# A nanobody against a Pseudoalteromonas orphan protein

The target is an orphan protein from Pseudoalteromonas, and the sequence used here may be just one of its domains. The site consists of a β-strand, a neighbouring helix and the loops around them.

Target sequence: MLENTKLIDLVFGRIVKTVLKLILKFLQQNAEHIYCEFSMSYNYNGSLIQIAHPVQSISVNKSNVIFADKTGLKNTRFATNSDARLFVNWLKTS

The binder is a 122-residue nanobody that starts as: QVQLVESGGGLVQPGGSLRLSCAASGFTSDNTDMGWYRQAPGKQRELVARFKSDGRTEYADSVKGRFTISGDNAKNTVYLQMNSLKPEDTAVYYCNAIEKLDSPRVLSVSYWGQGTQVTVSS

Backbone model:
């Protein structure tokens, strides 16, 4: 097998480039899908809060956070309003 | 961080008026709907009025013609003018905001204020 660059320079080289781009796009799309469905956790004073992305909605009421993720509604209560807001910001940006 | 602060509640006689204010801070999006809900003792929380990010308004049937919601985008504030108050308007009134995000991981965040008591009694 000659160098891959010679395959790119032939008529089939354009086809190979196009197929490789489609394969990479497919792999990226599947990786993004798998990544979006990954479960994540947030550690709050030794308690783990599980998150199954995507999160459809978050409802923040003082120190109480209710969110709807892939597995359903989850209700989490924090010691302070500030702790609840740190969690919400982490969800929005992570 | 987003905060909602309600004010303007109180005790008023039937037929009176009150003006509620909700000052918001910390929003990063123009795509935010704001509004008022109320909850009377022993009842479920219900929508009173909503001021949408596109300027449209919505009202519960029970308050149409008596309550007016308005917004001031320069101050991130929504107001509820309540006229011709009736005893059945007695409730805790909550400011609510829905921030719509441009994110595939989190679509929206709903925030609630602490509530302000409105009591209509002779």
């Amino acid at each position: 097998m000659l160098e891959n660059t010679k395959l790119i320079d032939l008529v089939f080289g354009r086809i190979v480039k196009t197929v490789l781009k489609l394969i990479l796009k497919f792999l990226q799309q599947n990786a993004e899908h798998i990544y979006c469905e990954f479960s994540m956790s947030y550690n709050y004073n030794g308690s783990l809060i599980q998150i199954a992305h995507p999160v459809q909605s978050i409802s923040v009421n003082k120190s109480n956070v209710i969110f709807a993720d892939k597995t359903g509604l989850k209700n989490t209560r924090f010691a302070t309003n500030s702790d609840a807001r740190l969690f919400v910001n982490w969800l929005k940006t992570s | 961080q987003v905060q909602l602060v309600e004010s303007g509640g109180g005790l008023v006689q039937p037929g009176g008026s009150l003006r509620l204010s909700c000052a918001a801070s910390g929003f990063t999006s123009d795509n935010t709907d704001m509004g008022w809900y109320r909850q009377a003792p022993g009842k479920q929380r219900e929508l009173v009025a909503r001021f949408k990010s596109d300027g449209r308004t919505e009202y519960a049937d029970s308050v149409k013609g008596r309550f007016t919601i308005s917004g001031d985008n320069a101050k991130n504030t929504v107001y509820l003018q309540m006229n011709s108050l009736k005893p059945e308007d007695t409730a805790v009134y909550y400011c609510n905001a829905i921030e719509k995000l441009d994110s595939p991981r989190v679509l929206s965040v709903s925030y609630w204020g602490q509530g302000t008591q409105v009591t209509v009694s002779s």

Numbering runs sequentially along each chain and follows no antibody scheme. All structures and binding outcomes here are in silico predictions, not measurements.

At the start, the binder's third complementarity-determining region (CDR3) and the framework residue W112 pair backbone to backbone with the target between V55 and V60. On the target helix, K92 forms a salt bridge with binder E99, and R85 hydrogen-bonds to the backbone of binder V2. Each design is made from the running best and compared with it.

## The paired strand and the CDR3 tip

The first design carries S108D, at a serine whose backbone hydrogen-bonds to that of target I58. The mutation is predicted to be tolerated, with no real change, and is not kept. Aspartate retains the bond and adds a backbone pairing with target Q56, which is apparently not enough to help.

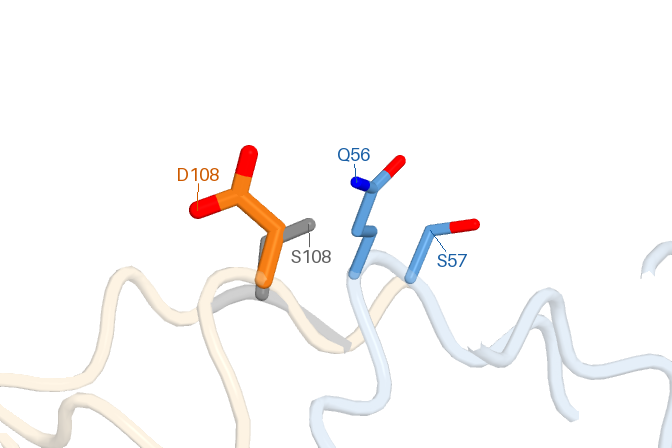
S108D beside target Q56 and S57, with the old side chain gray, the new one orange and target residues blue. Only one of the repeated predictions is pictured each time, with dashes for its possible hydrogen bonds; some don't hold up in repeat predictions, and the text doesn't count them.

R105K changes an arginine at the CDR3 tip that rests against target H53 and S94 and pairs with the V55 backbone. The modelled interaction holds level, so arginine stays. Lysine preserves these contacts and adds a hydrogen bond to the target S94 backbone, suggesting that either long, positive side chain suits this arrangement of the loop.

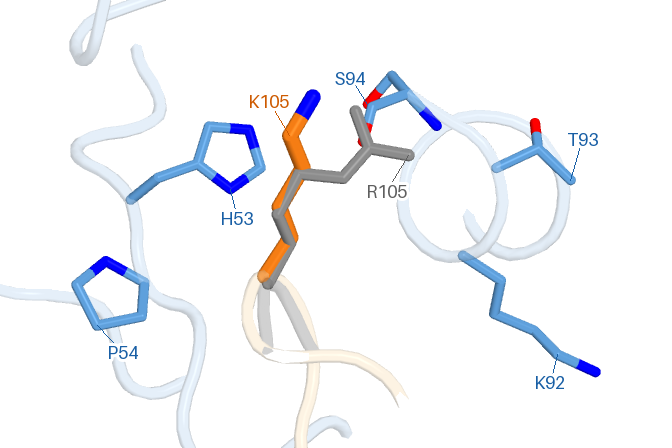
R105K among target H53, P54, K92, T93 and S94.

S108T returns to the serine paired with target I58. This design outperforms the start in silico and becomes the running best. Threonine pairs with target Q56 and I58, and its hydroxyl bonds to the Q56 backbone. That bond may help, as may threonine's branching at the β-carbon, which favors an extended strand and which serine and aspartate lack.

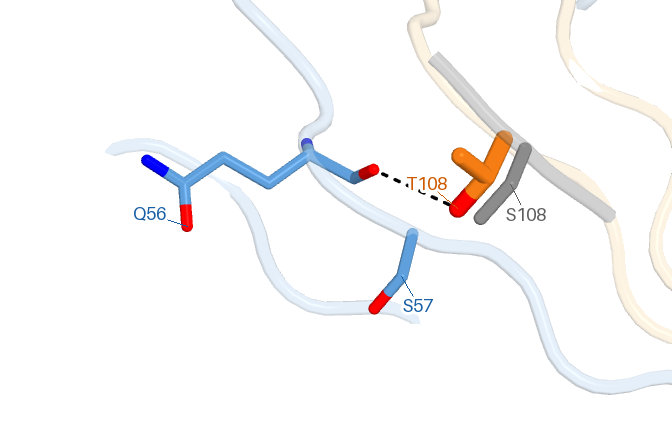
S108T next to target Q56 and S57.

## Where CDR3 meets strand and helix

In L101S+S110F+Y111P, the original leucine lies against target K92, the serine pairs with target I58 and V60 while touching S59, and the tyrosine contacts V60 and hydrogen-bonds to K92. The combination is predicted to be severely damaging and is dropped. The binder can no longer be placed reliably, so new contacts are unknown. Proline is a plausible culprit because it tends to disrupt strands, but the mutations cannot be separated.

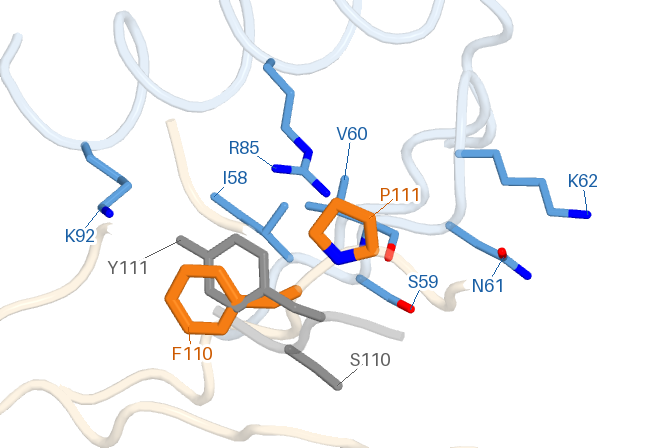
S110F and Y111P laid onto the earlier design's pose, near target I58 to K62, R85 and K92.

P104A+T108Q+Y111I replaces a proline resting on target Y35, the threonine bonded to target Q56 and I58, and the tyrosine spanning V60 and K92. The modelled interaction gets much weaker, and the running best stands. Again no dependable pose emerges. Lost loop rigidity, lost β-branching at 108 and the missing aromatic ring could each contribute.

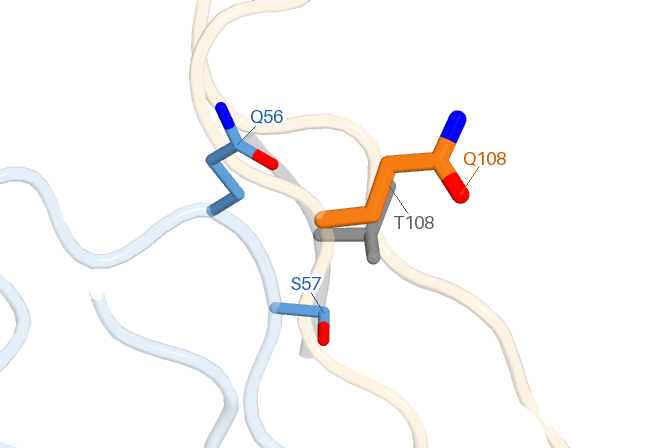
T108Q with target Q56 and S57.

L101M alters only the leucine that leans on target K92. The design performs about the same in silico and is set aside. Methionine meets the same lysine, probably because either hydrophobic side chain can cover its hydrocarbon stem.

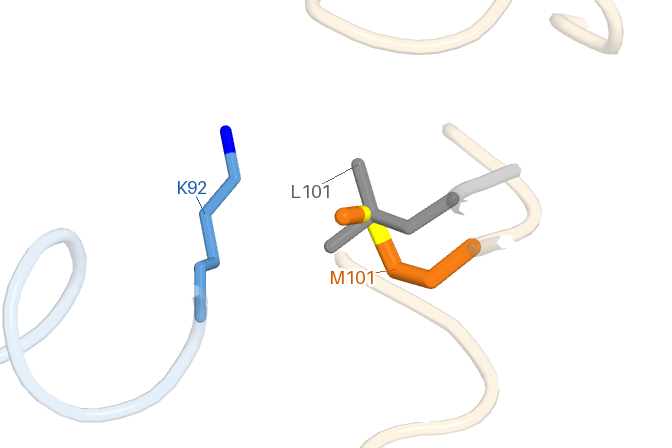
L101M beside target K92.

## The CDR3 tip and its surroundings

S103Y changes a serine with no steady target contact. The mutation is predicted to be advantageous and joins the running best. Tyrosine makes no steady contact either, but its neighbours shift: binder L107 gains packing against target V55, S57 and I58. Meanwhile binder R105 loses its pairing with target V55 and its packing on S94, and binder V106 eases off V55. The benefit therefore seems indirect, perhaps a reshaped loop that seats L107 better.

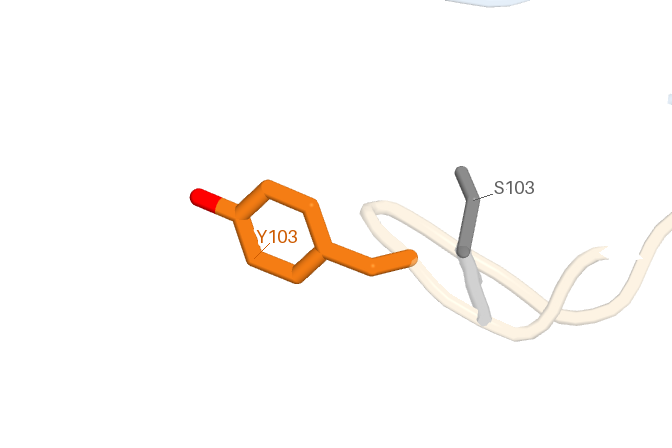
S103Y, with no target residue close enough to be drawn.

R105K is now made on this running best, where the arginine hydrogen-bonds to the backbone of target S94. It is predicted to weaken binding greatly, and arginine is retained. Lysine bonds to the backbones of target L91 and S94 and lies against K92, so the contacts do not explain the drop. The same swap is neutral before S108T and S103Y arrive, which shows that even a conservative mutation needs rechecking when its surroundings change.

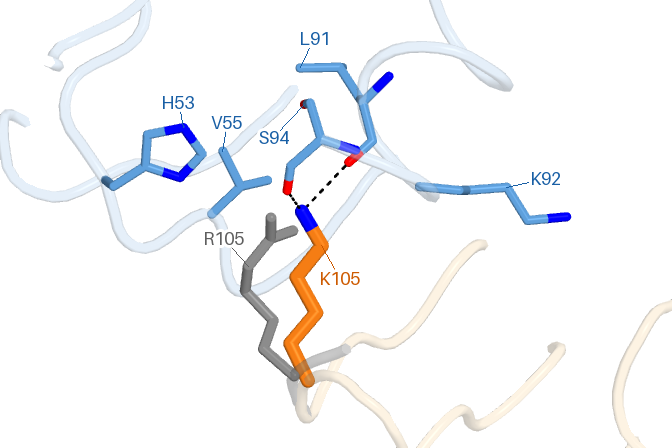
R105K with target H53, V55, L91, K92 and S94.

N31D+L101F+V106P alters a CDR1 asparagine without steady target contact, the leucine on target K92, and a valine that only grazes target V55. The modelled interaction gets stronger, and all three mutations are carried forward. Binder D31 still has no steady partner, F101 lies on target K92, and P106 meets target Y35. Binder R105 gains a bond to the target V55 backbone, while Y111 trades its hydrogen bond to target K92 for packing against R85. Proline may stiffen the tip and phenylalanine may cover the lysine better, but no mutation can be credited alone.

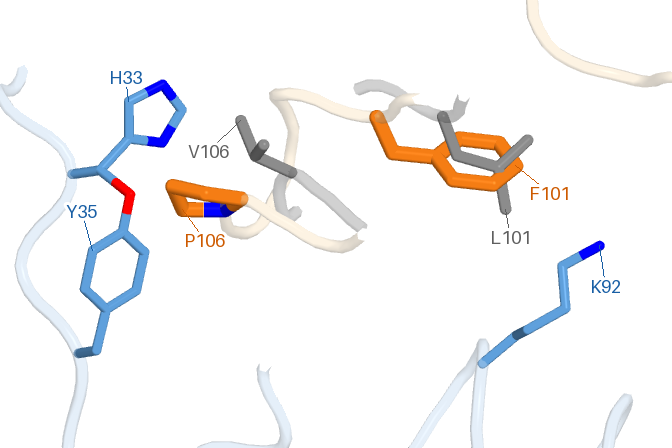
V106P and L101F with target H33, Y35 and K92.

P106S+L107M+Y111E changes the proline on target Y35, the leucine touching target V55 through I58 and K92, and the tyrosine against V60 and R85. This design underperforms by a wide margin in silico and is discarded. Serine merely brushes target V55 and Q56, methionine keeps only Q56 and K92, and glutamate touches V60 and forms a salt bridge with R85. Binder E99 and F101 both lose target K92, and binder V2 loses R85. The new charge pair apparently cannot repay such widespread losses.

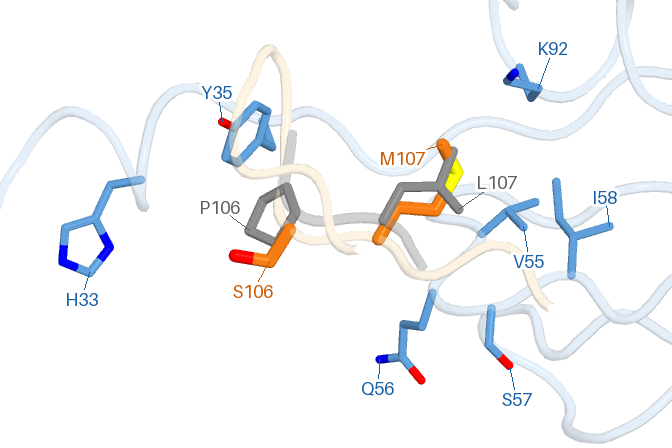
L107M and P106S near target Y35, V55 to I58 and K92.

Y103P+P104T+S110R replaces the tyrosine with no steady contact, a proline now just skimming target Y35, and the serine lying along target I58 to V60. The set is predicted to be highly damaging and is not adopted. Arginine keeps the serine's contacts, and neither 103 nor 104 engages the target steadily. Binder R105 moves a hydrogen bond from the backbone of target V55 to that of K92, and binder Y111 leaves R85 for K92. An altered loop shape is a possible cause, though these modest shifts do not account for so large a drop.

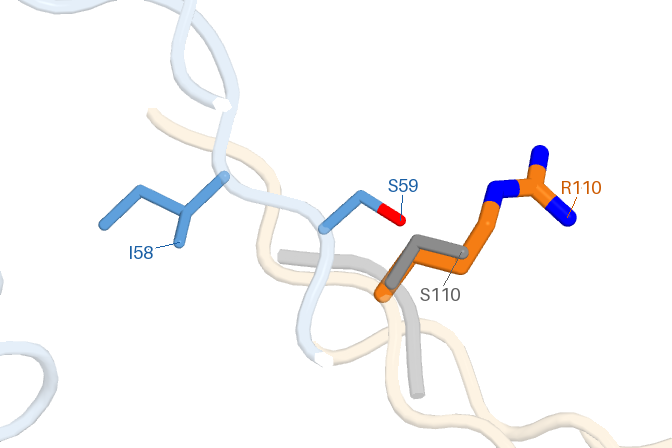
S110R alongside target I58 and S59.

## CDR1 and the length of CDR3

T32V mutates a CDR1 threonine that has no steady target contact. Predicted binding is essentially unchanged, and so is the running best. Valine finds no partner either, consistent with a position outside the interface.

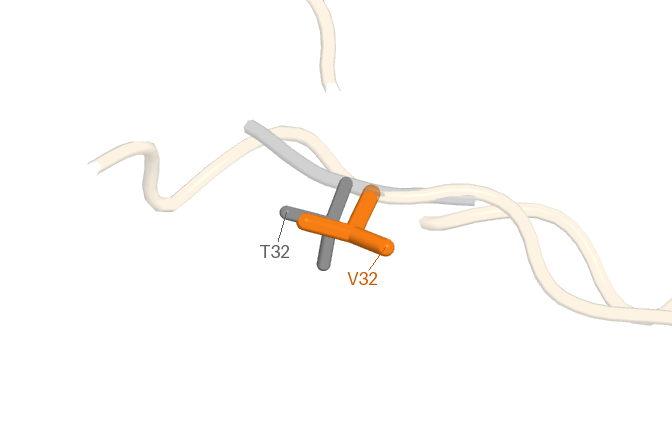
T32V, with no target residue near enough to show.

T108I replaces the threonine that at this stage holds target Q56 and I58 through its backbone alone. The swap is predicted to be tolerated without gain, so threonine remains. Isoleucine preserves the pairing, and binder Y111 regains its bond to target K92. Since isoleucine is β-branched but has no hydroxyl, branching looks like the better explanation for threonine's earlier advantage.

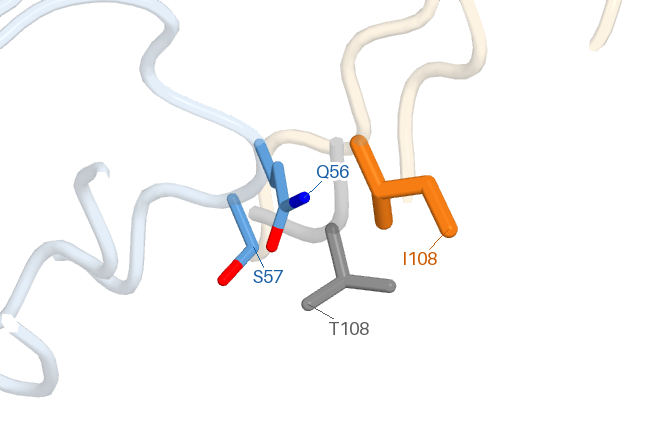
T108I beside target Q56 and S57.

F101P+R105S+Y111R changes the phenylalanine on target K92 and the tyrosine on target V60 and R85. It also replaces the arginine, which now rests on target Y35 and bonds to the backbones of V55, L91 and S94. The modelled interaction becomes far weaker, and the design is rejected. No trustworthy pose is available to inspect. Removing several contacting side chains together probably costs too much, although their shares are unknown.

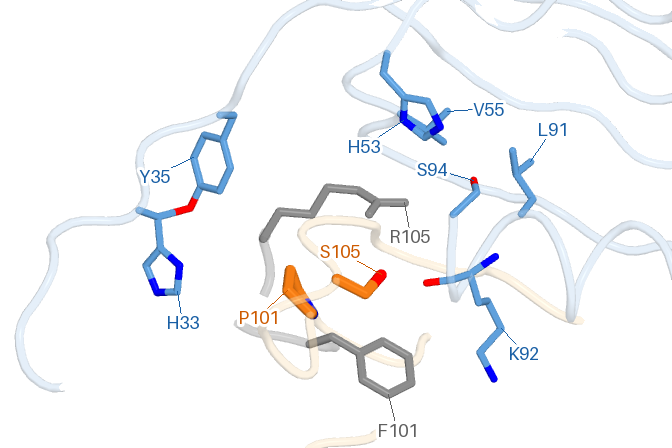
R105S and F101P laid onto the earlier design's pose, near target Y35, V55, L91, K92 and S94.

R105Q changes that arginine alone, with its hold on target Y35, V55, L91 and S94. It underperforms in silico and is not kept. Glutamine touches target C36 instead, while binder L107 loses target K92, W112 loses its bond to target S59, and Y111 regains its bond to K92. Shorter and uncharged, glutamine likely cannot bridge the backbone carbonyls that arginine reaches.

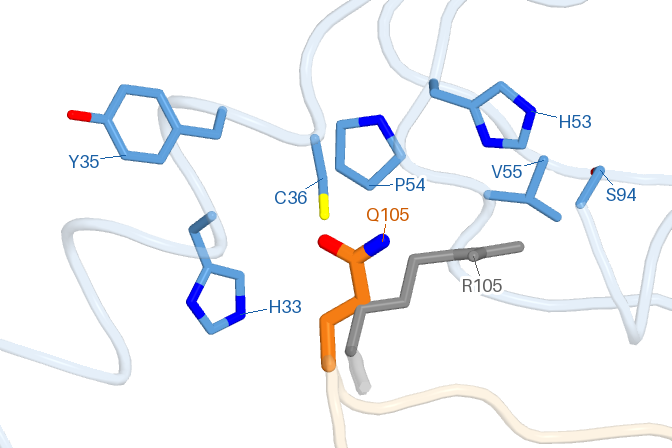
R105Q among target Y35, C36, H53, V55 and S94.

S110T alters the serine that pairs with target I58 and V60 and touches S59. The modelled interaction stays about as strong, and serine is retained. Threonine makes the same contacts, and binder Y111 again bonds to target K92. This position seems to work mainly through its backbone, so β-branching need not pay off everywhere along a strand.

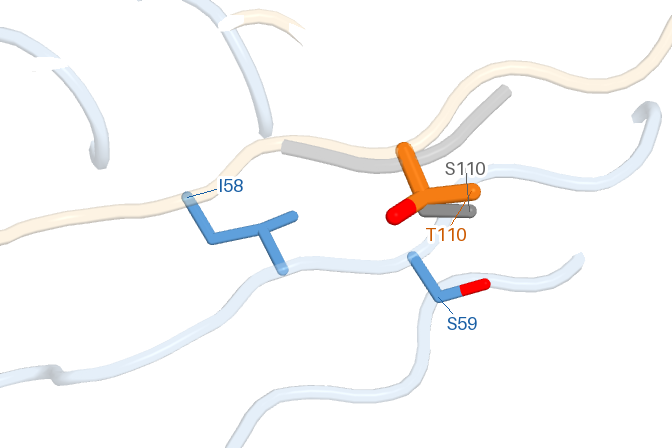
S110T next to target I58 and S59.

R105G removes the side chain that lies on target Y35 and bonds to the V55, L91 and S94 backbones. The mutation is predicted to weaken binding and is left behind. Glycine scarcely reaches target Y35, and binder L107 loses target K92. Binder P104 settles against Y35 and Y111 bonds to K92, but these gains apparently cannot replace the arginine's hydrogen bonds.

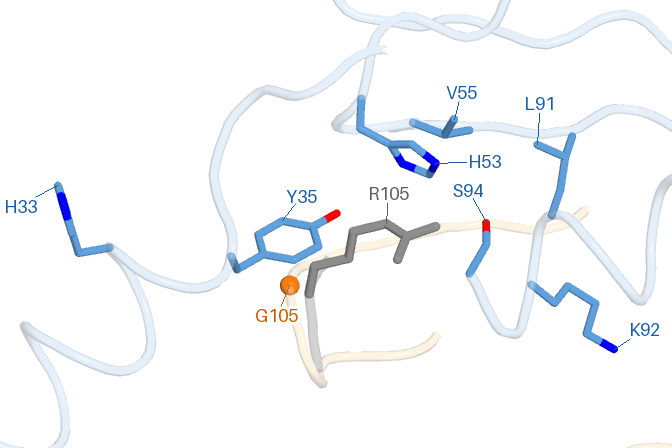
R105G with target Y35, H53, V55, L91 and S94.

## The whole interface

The overall best design carries N31D+L101F+S103Y+V106P+S108T. It far outperforms the start in silico, and its interface is predicted with confidence.

Final sequence: QVQLVESGGGLVQPGGSLRLSCAASGFTSDDTDMGWYRQAPGKQRELVARFKSDGRTEYADSVKGRFTISGDNAKNTVYLQMNSLKPEDTAVYYCNAIEKFDYPRPLTVSYWGQGTQVTVSS

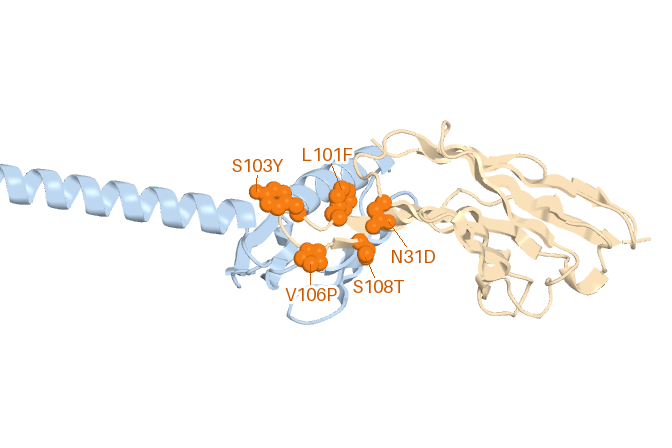
The final complex, with the target pale blue, the binder pale orange and side chains that differ from the start as orange spheres.

The predictions favor a binder whose residues 108 to 112 pair as a strand with target Q56 to V60. A β-branched threonine or isoleucine suits 108, and serine or threonine suits 110. Hydrophobic L107 and V109 lie against target I58 and K92, while W112 meets target S59 to N61. Target K92 also takes an acidic partner at binder 99 and a hydrophobic one at 101. Tyrosine is the safest choice at 111, since every design replacing it fares far worse, though always alongside other mutations.

At the tip, the predictions favor arginine at 105 to reach the target backbone, tyrosine at 103 for its apparently indirect effect, and proline at 106 against target Y35, in company with D31 and F101. They argue against replacing R105 in this loop, even with lysine, and against giving up broad packing for a salt bridge. Prolines at 101, 103 and 111 also merit caution, as each appears only in a combination with much weaker predicted binding.